A three-helix minibinder on the basic face of a NUDIX hydrolase

The surface covered here belongs to a NUDIX hydrolase from an unclassified Inquilinus species, and the sequence shown may be only one domain of it. NUDIX enzymes typically cleave nucleoside diphosphates linked to another group. The covered face is mixed in character: a helix offers histidines, an arginine and a phenylalanine, nearby strands add a small greasy patch beside acidic residues, and the surrounding loops are rich in arginine and lysine. The binder is a 90-residue helical protein. All structures described here, and every gain, loss or tie, are computed estimates, not measurements.

Target sequence: MGVTIRPQVGALPVRFDEDGILQVLLITSRRSRKWIIPKGNPMKRLAPHHAAAREAFEEAGAIGEIEGRSRGHYRHRKRKARRQFRCRVAVYVMTVERRVERFPERGERAVRWFTVDDARGAIRNRRLRELIARVAADLASSGRPAAGQPA

Starting binder: EKDYSDYFVAFVRQLLKYYLKDNPFKSKELKKKFIKDFKKLMKKYAKKFEKAEKIKNAKKRKKKEKKLFDEFFEELLELIEELKEEQKKQ

Backbone model:
Amino acid sequence: MGVTIRPQVGALPVRFDEDGILQVLLITSRRSRKWIIPKGNPMKRLAPHHAAAREAFEEAGAIGEIEGRSRGHYRHRKRKARRQFRCRVAVYVMTVERRVERFPERGERAVRWFTVDDARGAIRNRRLRELIARVAADLASSGRPAAGQPA
Amino acid sequence: EKDYSDYFVAFVRQLLKYYLKDNPFKSKELKKKFIKDFKKLMKKYAKKFEKAEKIKNAKKRKKKEKKLFDEFFEELLELIEELKEEQKKQ
Repeated sequence: MGVTIRPQVGALPVRFDEDGILQVLLITSRRSRKWIIPKGNPMKRLAPHHAAAREAFEEAGAIGEIEGRSRGHYRHRKRKARRQFRCRVAVYVMTVERRVERFPERGERAVRWFTVDDARGAIRNRRLRELIARVAADLASSGRPAAGQPA
Repeated sequence: EKDYSDYFVAFVRQLLKYYLKDNPFKSKELKKKFIKDFKKLMKKYAKKFEKAEKIKNAKKRKKKEKKLFDEFFEELLELIEELKEEQKKQ
């Protein structure tokens, strides 16, 4: 019996702090309160990266530039009505320009910035941890933070 | 404007900046039509969000805000689709 894999889109919201250290914005899931990234179902009328950006705003109040191509994906299991099925989350990096304090799911989830190391300690999904580490390495190799960083 | 308007405006600016960057209108006239209709849509939903902010029960307020966000987004996509269909005829 084959397992149906259901597509999802997710945003990995990032920023560089004043010391040039990469941070990622994580949220807690509703039921199990696990640290995850903003994610949801794809939308027929919206490109996948824009759907991911909507989830980042809706779930975390994050606003910024979303990359048009996925940086990778991960899988997780979801329980619904005593069934399990797999979801494949395509992950789009968002460079956060602003966080707003009022947004659709405000107060329903914890929302917090993590360093990459702390995020890897908090996230239980192994593939998501590996994806975040890979993205962090890629971002570090592509450039240095602007002025205001320690020399 | 008010704190609530800033939250709504910030989301809308993000959507327009990046969505229209990927999907620009080809004519100045269509851009002008979009701006006019978009301003009306913004005014309509700004009023609705302002009323929802006054709901004291946090659970009910969030449910209403989510509904308004979904409705606004659907109307915005409809507006864009309608103008893109008009663009194809020109």

In the starting model, helix 1 of the binder lies along the target's Phe57, Ile63, Gly64 and Glu65, with Tyr19 against Leu46 and His50. Helix 3 sets Phe69 and Phe73 among the target's Arg54, Phe57, Met43 and Leu46, while Glu74 and Glu81 form salt bridges with Arg45. Helix 2 contributes Glu53, which pairs with Arg102. This design is the first reference, and each variant below is compared with the reference of its moment.

The first replacement was Glu78 to Gln, on helix 3. In this variant, recognition of the target was predicted to be about equal to that of the reference, which stayed as it was. Glu78 had only grazed the target's Arg45, whereas Gln78 formed a hydrogen bond with it. The new bond may simply have offset the lost negative charge.

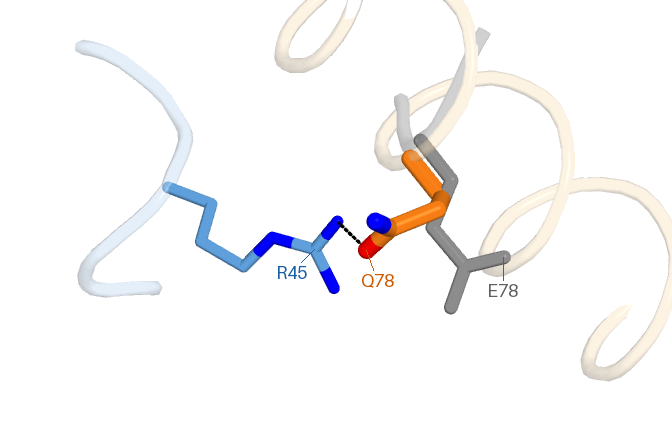
Glu78 to Gln beside the target's Arg45, with the old side chain in gray, the new one in orange and the target in blue. Only one of the repeated predictions is pictured each time, with dashes for its possible hydrogen bonds; only those that persist from model to model count as bonds in the text.

Next came Tyr19 to Phe, on helix 1. For this variant the predicted strength of binding persisted, and the reference was kept. Tyr19 had packed on the target's Leu46 and His50, while Phe19 made only slight contact with His50. Elsewhere, Lys62 gained packing on Glu105 and Glu81 lost its salt bridge with Arg45. These contacts do not explain the tie.

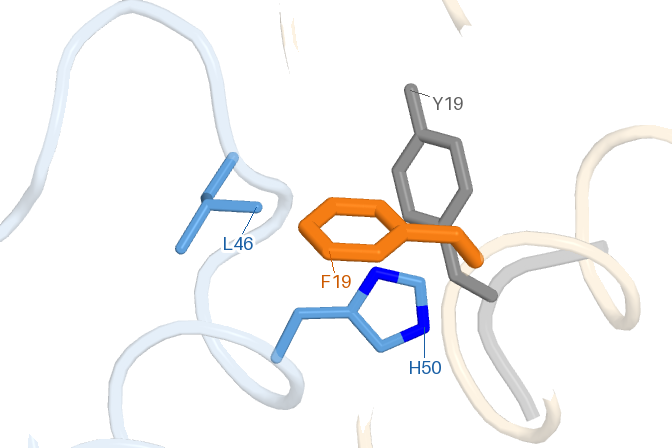
Tyr19 to Phe, shown with the target's Leu46 and His50.

A triple variant followed: Glu1 to Asp in the leading loop, Leu15 to Phe on helix 1 and Lys62 to Gln on helix 3. Versus the reference, it was predicted to be much the stronger binder, and all three replacements were carried forward. Leu15 had no steady contact, but Phe15 packed on the target's Leu46 and His50. The Lys62 side chain had bonded to the backbone of Arg106; that of Gln62 reached the backbone of both Pro104 and Arg106. Asp1 touched Arg102 only lightly. The larger aromatic surface of Phe15 plausibly helped, but the three effects cannot be separated.

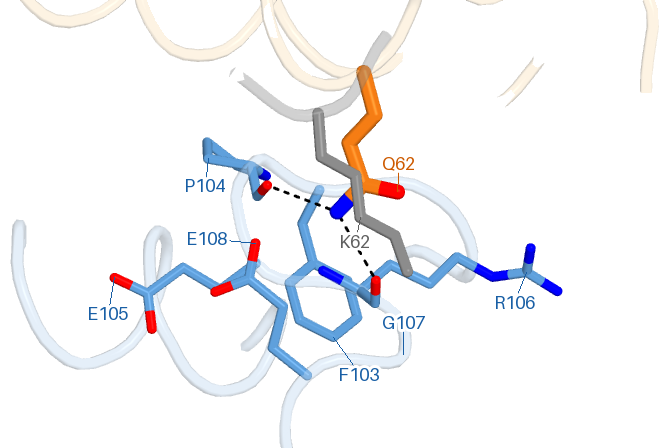
Lys62 to Gln near the target loop from Phe103 to Glu108.

The next variant paired Phe11 to Leu with Tyr19 to Arg, both on helix 1. Its predicted affinity for the target was far lower than the reference's, and neither replacement was kept. Leu11 still packed on Phe57 but lost Arg54, and Arg19 held His50 but lost Leu46. Tyr18 also gave up its contacts with Glu97, although Lys17 gained a salt bridge with the target's Glu65. A likely reason is the loss of two aromatic side chains at once; the share of each is unknown.

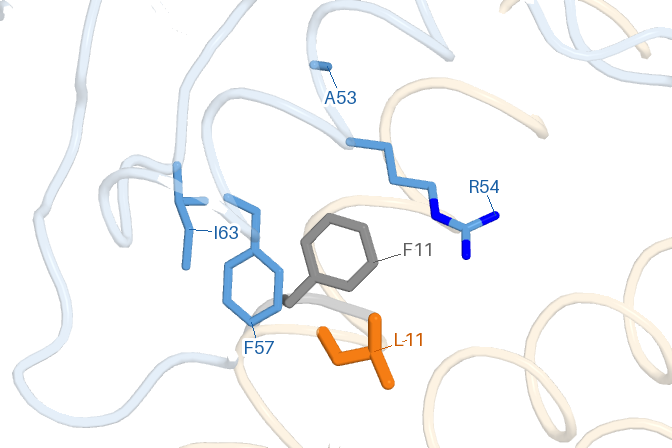
Phe11 to Leu, shown with the target's Ala53, Arg54, Phe57 and Ile63.

Tyr4 to Ile, Tyr19 to Gln and Glu81 to Met were then combined. With these engineered in, the target was predicted to find the binder a much looser partner, so the reference stood. Tyr4 had packed on Arg102, and Ile4 had no steady contact. Gln19 exchanged packing on Leu46 and His50 for a hydrogen bond to His50. Met81 lost both the packing and the salt bridge that Glu81 had made with Arg45, perhaps because it has no charge to offer an arginine. No single replacement can be blamed.

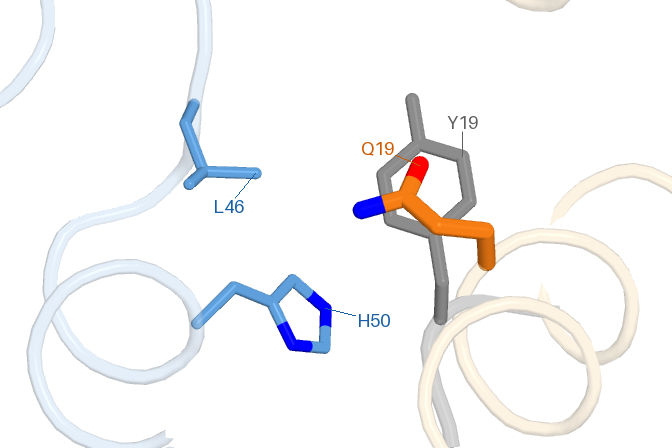
Tyr19 to Gln, shown with the target's Leu46 and His50.

Gln14 to Val, on helix 1, was tried alone. Judged against the reference, it was predicted to confer no real change in binding, and it was not carried forward. Gln14 had packed on the target's Ile63; Val14 did the same and also reached Gly64. A small nonpolar side chain seems to suit this patch about as well as the longer polar one.

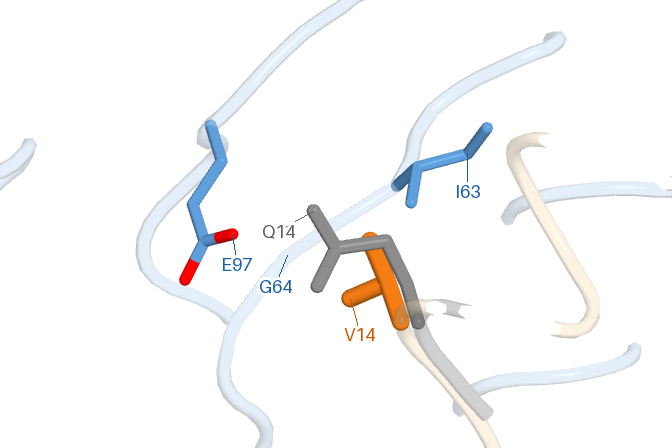
Gln14 to Val near the target's Ile63, Gly64 and Glu97.

Another triple variant joined Phe15 to Leu and Lys21 to Glu, on helix 1, with Phe73 to Tyr on helix 3. Recognition of the target was predicted to be far poorer than in the reference, which remained in place. Leu15 kept His50 but lost Leu46, and Tyr73 kept Arg54 but lost Met43 and Leu46. Lys21 had formed a salt bridge with the target's Glu65; Glu21 had no steady contact, as might be expected when like charges face each other. The losses came together, so their weights are unknown.

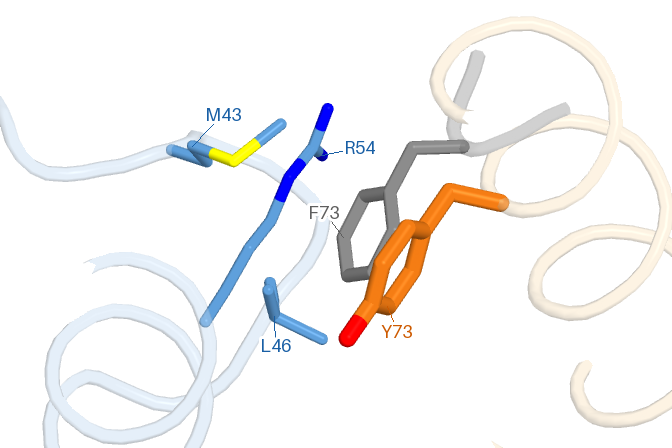
Phe73 to Tyr, shown with the target's Met43, Leu46 and Arg54.

Asp3 to Gly, in the leading loop, came next. For this variant the predicted strength of binding held about level, and the reference did not change. Asp3 had made only marginal contact with Arg102, and Gly3 made none that was steady. Tyr7 also lost its packing on Phe57, Phe103 and Pro104 in this model, and the contacts do not show why that carried no penalty.

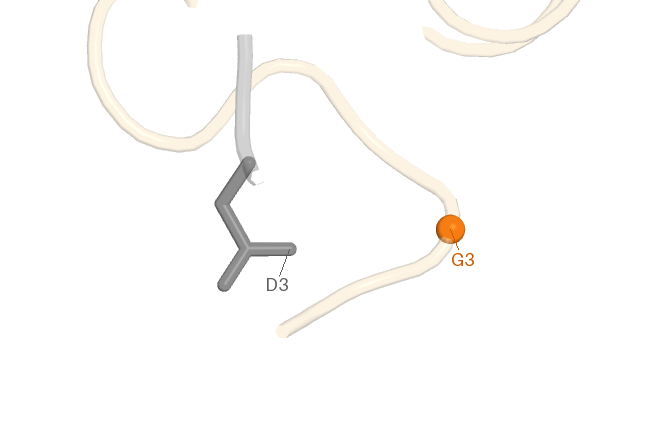
Asp3 to Gly, with the old binder laid onto the new pose and no target residue close enough to be drawn.

The following variant held Asp22 to Leu, on helix 1, and Glu81 to Gln, on helix 3. Versus the reference, it was predicted to be much the weaker binder, and both replacements were dropped. In the reference, Asp22 hydrogen-bonded to the target's His49 and His50, and Glu81 paired with Arg45. The variant's own placement could not be modelled reliably, so its new contacts cannot be read. Both replacements remove a negative charge, which may matter against so basic a surface.

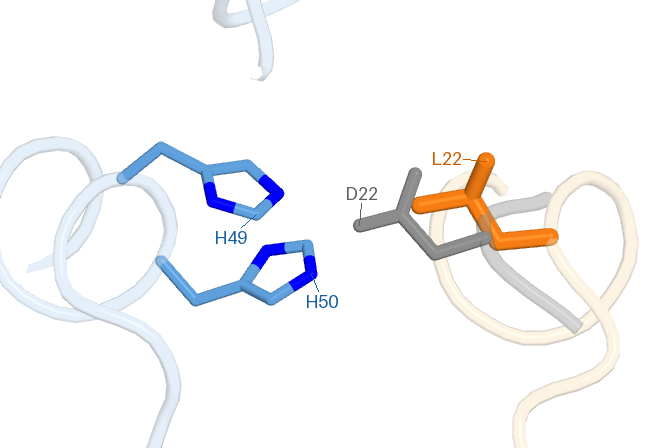
Asp22 to Leu near the target's His49 and His50, with the variant laid onto the earlier design's pose.

Ile80 to Trp, on helix 3, was a single replacement. Predicted affinity for the target was far lower than the reference's, and Ile80 was retained. Ile80 had lightly touched Arg45 and Leu46; Trp80 touched only Arg45, and Tyr18 lost its packing on Glu97. The bulk of tryptophan may fit poorly here, though such small contact changes do not account for so large a drop.

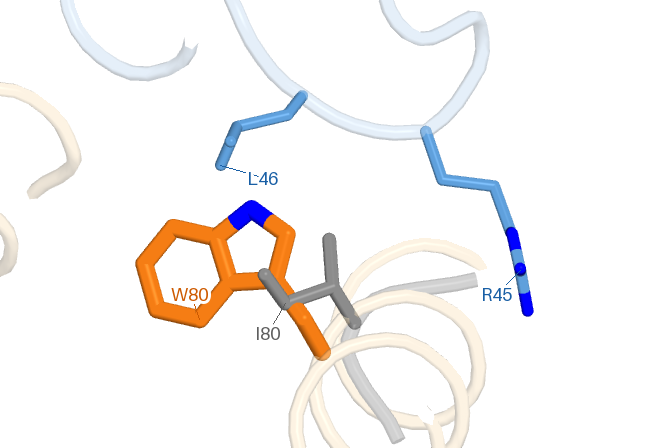
Ile80 to Trp, shown with the target's Arg45 and Leu46.

Tyr7 to Ala, on helix 1, was also tested alone. With it engineered in, the target was predicted to find the binder a tighter partner, and Ala7 joined the reference. Tyr7 had packed on Phe57, Val100, Arg102, Phe103 and Pro104, while Ala7 kept only Val100 and Arg102. Meanwhile Tyr4 gained packing on Phe103 and Pro104, and Phe11 gained Ile63. The smaller side chain may have made room for these neighbors.

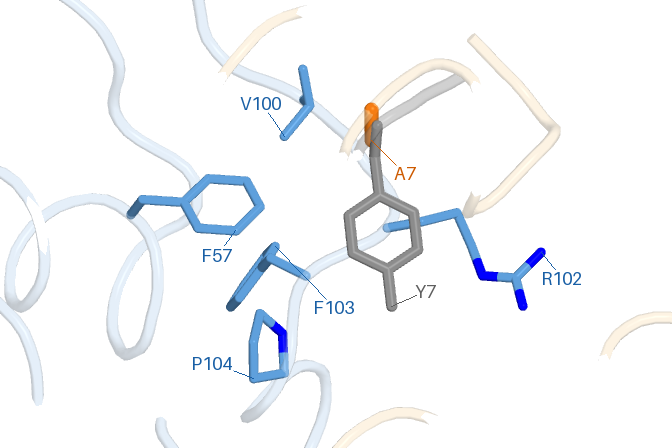
Tyr7 to Ala near the target's Phe57, Val100, Arg102, Phe103 and Pro104.

Lys2 to Leu, Tyr4 to Phe and Glu53 to Asp were then made together. Judged against the reference, they were predicted to confer no real change in binding, and none was kept. Lys2 had used its backbone to hydrogen-bond with Arg102, whereas Leu2 packed on Arg98. Phe4 packed on the same Arg102, Phe103 and Pro104 as Tyr4, and Asp53 preserved the salt bridge with Arg102. Keeping the aromatic ring and the acid probably explains much of the tie.

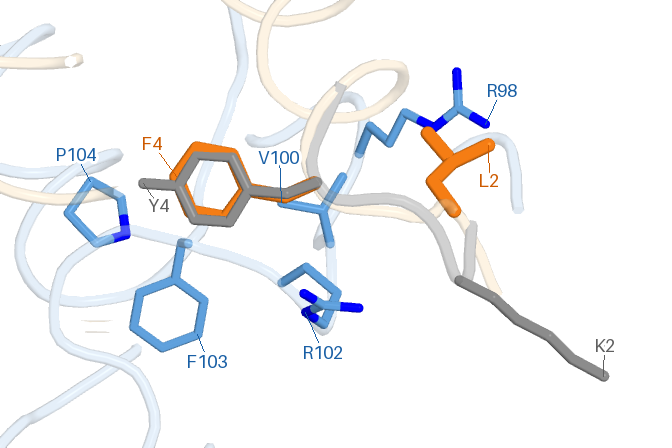
Tyr4 to Phe and Lys2 to Leu, shown with the target's Arg98, Val100, Arg102, Phe103 and Pro104.

The next variant combined Asp1 to Ser, Tyr4 to His and Asp22 to Gly. Recognition of the target was predicted to be poorer than in the reference, which was left unchanged. Asp1 had formed a salt bridge with Arg98 and packed on Val100; Ser1 had no steady contact. His4 kept Arg102 but lost Phe103 and Pro104, and Gly22 lost the hydrogen bond to His49. Two acids facing basic or polar partners had gone, a plausible cause, but the effects cannot be divided.

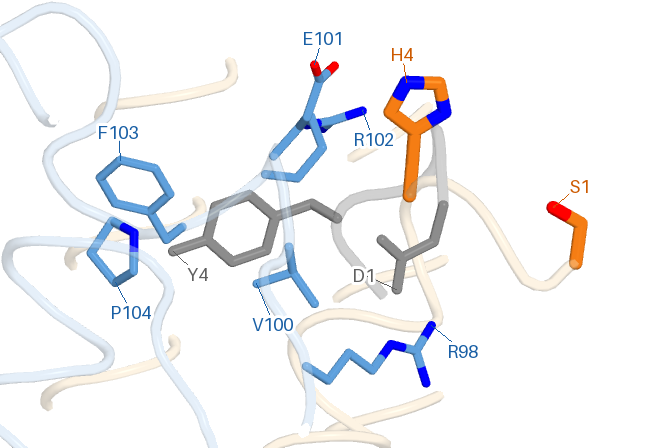
Tyr4 to His and Asp1 to Ser near the target's Arg98 and the stretch from Val100 to Pro104.

Gln14 to Val returned, this time with Leu77 to Glu on helix 3. For this variant the strength of binding was predicted to grow, and both replacements entered the reference. Val14 packed on Ile63 and Gly64, giving up a hydrogen bond to Glu97. Leu77 had packed on Arg45; Glu77 packed on Met43 and Arg45, and its side chain hydrogen-bonded to the backbone of Lys44 and Arg45. Since Val14 alone had been neutral in an earlier reference, Glu77, an acid beside basic residues, probably supplied much of the gain.

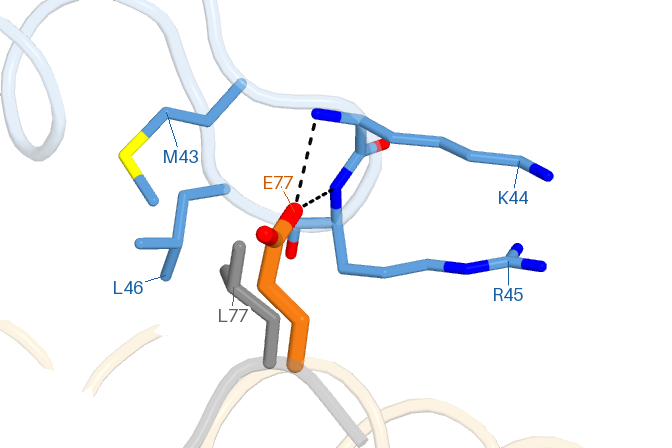
Leu77 to Glu, shown with the target's Met43, Lys44, Arg45 and Leu46.

Phe11 to Ser, Glu65 to Pro and Lys66 to Met formed the next variant. Versus the reference, it was predicted to be much the weaker binder, and nothing was carried forward. Ser11 lost Arg54 while keeping Phe57 and Ile63. Pro65 lost the binder's salt bridge with Arg102, and Met66 lost the one Lys66 had made with Glu108. Fewer charge pairs and a smaller side chain at position 11 fit the decline, without showing which mattered most.

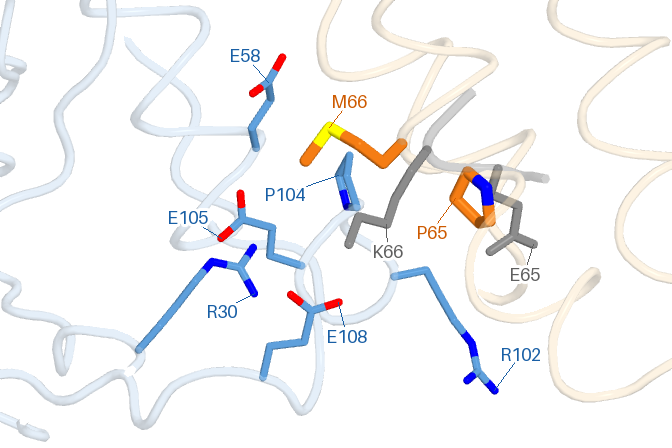
Lys66 to Met and Glu65 to Pro near the target's Arg30, Glu58, Arg102, Pro104, Glu105 and Glu108.

Tyr4 to Asp was paired with Ile80 to Glu. Predicted affinity for the target was lower than the reference's, so both were set aside. Asp4 formed salt bridges with Arg102 and Arg106 but lost packing on Phe103 and Pro104. Glu80 only skimmed Arg45 and Leu46, where Ile80 had packed on Leu46. The added charges apparently did not repay the lost nonpolar contact.

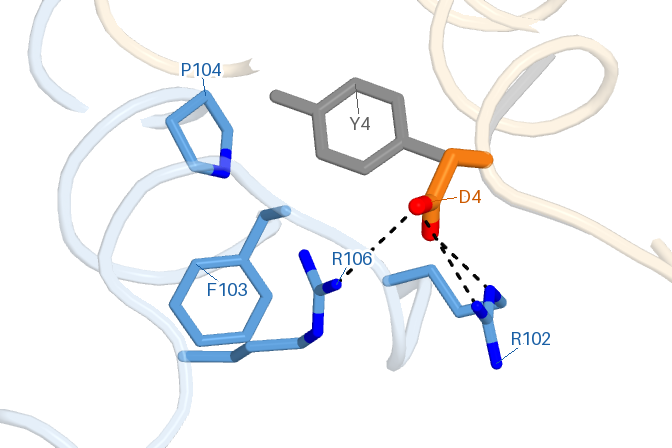
Tyr4 to Asp, shown with the target's Arg102, Phe103, Pro104 and Arg106.

Phe11 to Val, Val14 to Leu and Phe73 to Leu came together. With them engineered in, the target was predicted to find the binder a far looser partner, and the reference stood. No dependable pose emerged, so the new contacts cannot be described. In the reference, Phe11 packed on Arg54, Phe57 and Ile63, and Phe73 on Met43, Leu46 and Arg54. Losing two aromatic side chains is a reasonable suspect, but not an isolated one.

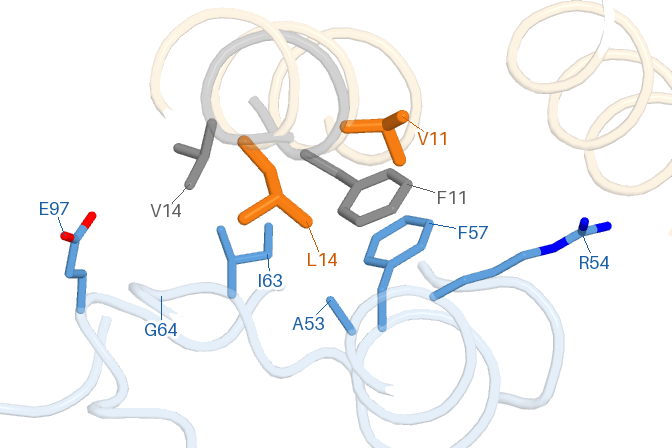
Phe11 to Val and Val14 to Leu near the target's Ala53, Arg54, Phe57, Ile63, Gly64 and Glu97.

The best design overall was therefore the one carrying Asp1, Ala7, Val14, Phe15, Gln62 and Glu77, predicted to bind far more strongly than the starting binder.

Final binder: DKDYSDAFVAFVRVFLKYYLKDNPFKSKELKKKFIKDFKKLMKKYAKKFEKAEKIKNAKKRQKKEKKLFDEFFEELEELIEELKEEQKKQ

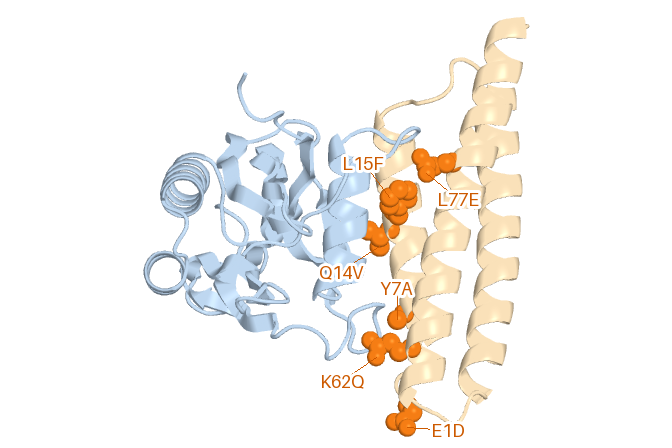
The whole final complex, with the target in pale blue, the binder in pale orange and the side chains that differ from the start as orange spheres.

For this target, the predictions favor a binder that joins an aromatic core to a rim of acids. Phe11, Phe15 and Phe73 supply the core against Phe57, Leu46, Met43 and Arg54; every smaller or more polar substitute tried there appeared in a weaker variant, though always in company. Position 4 favors an aromatic ring, since Phe matched Tyr in a neutral combination while Ile, His and Asp fell within losing ones. Position 19 tolerated Phe, but Arg and Gln appeared only in losing combinations.

Around the core, acids suit the target's basic loops: Glu77 and Glu81 near Arg45, Glu53 and Glu65 near Arg102, and Asp22 beside the histidines. Lys21 is the counterpart, facing the target's own Glu65. Position 62 appears to suit a polar side chain that can reach the loop backbone. Small residues serve well at positions 7 and 14, where Ala brought a predicted gain by itself and Val was at least neutral. The clearest thing to avoid is Trp at position 80, which did harm alone. The predictions also advise against removing acids that face arginine, or giving up nonpolar packing merely to add charge.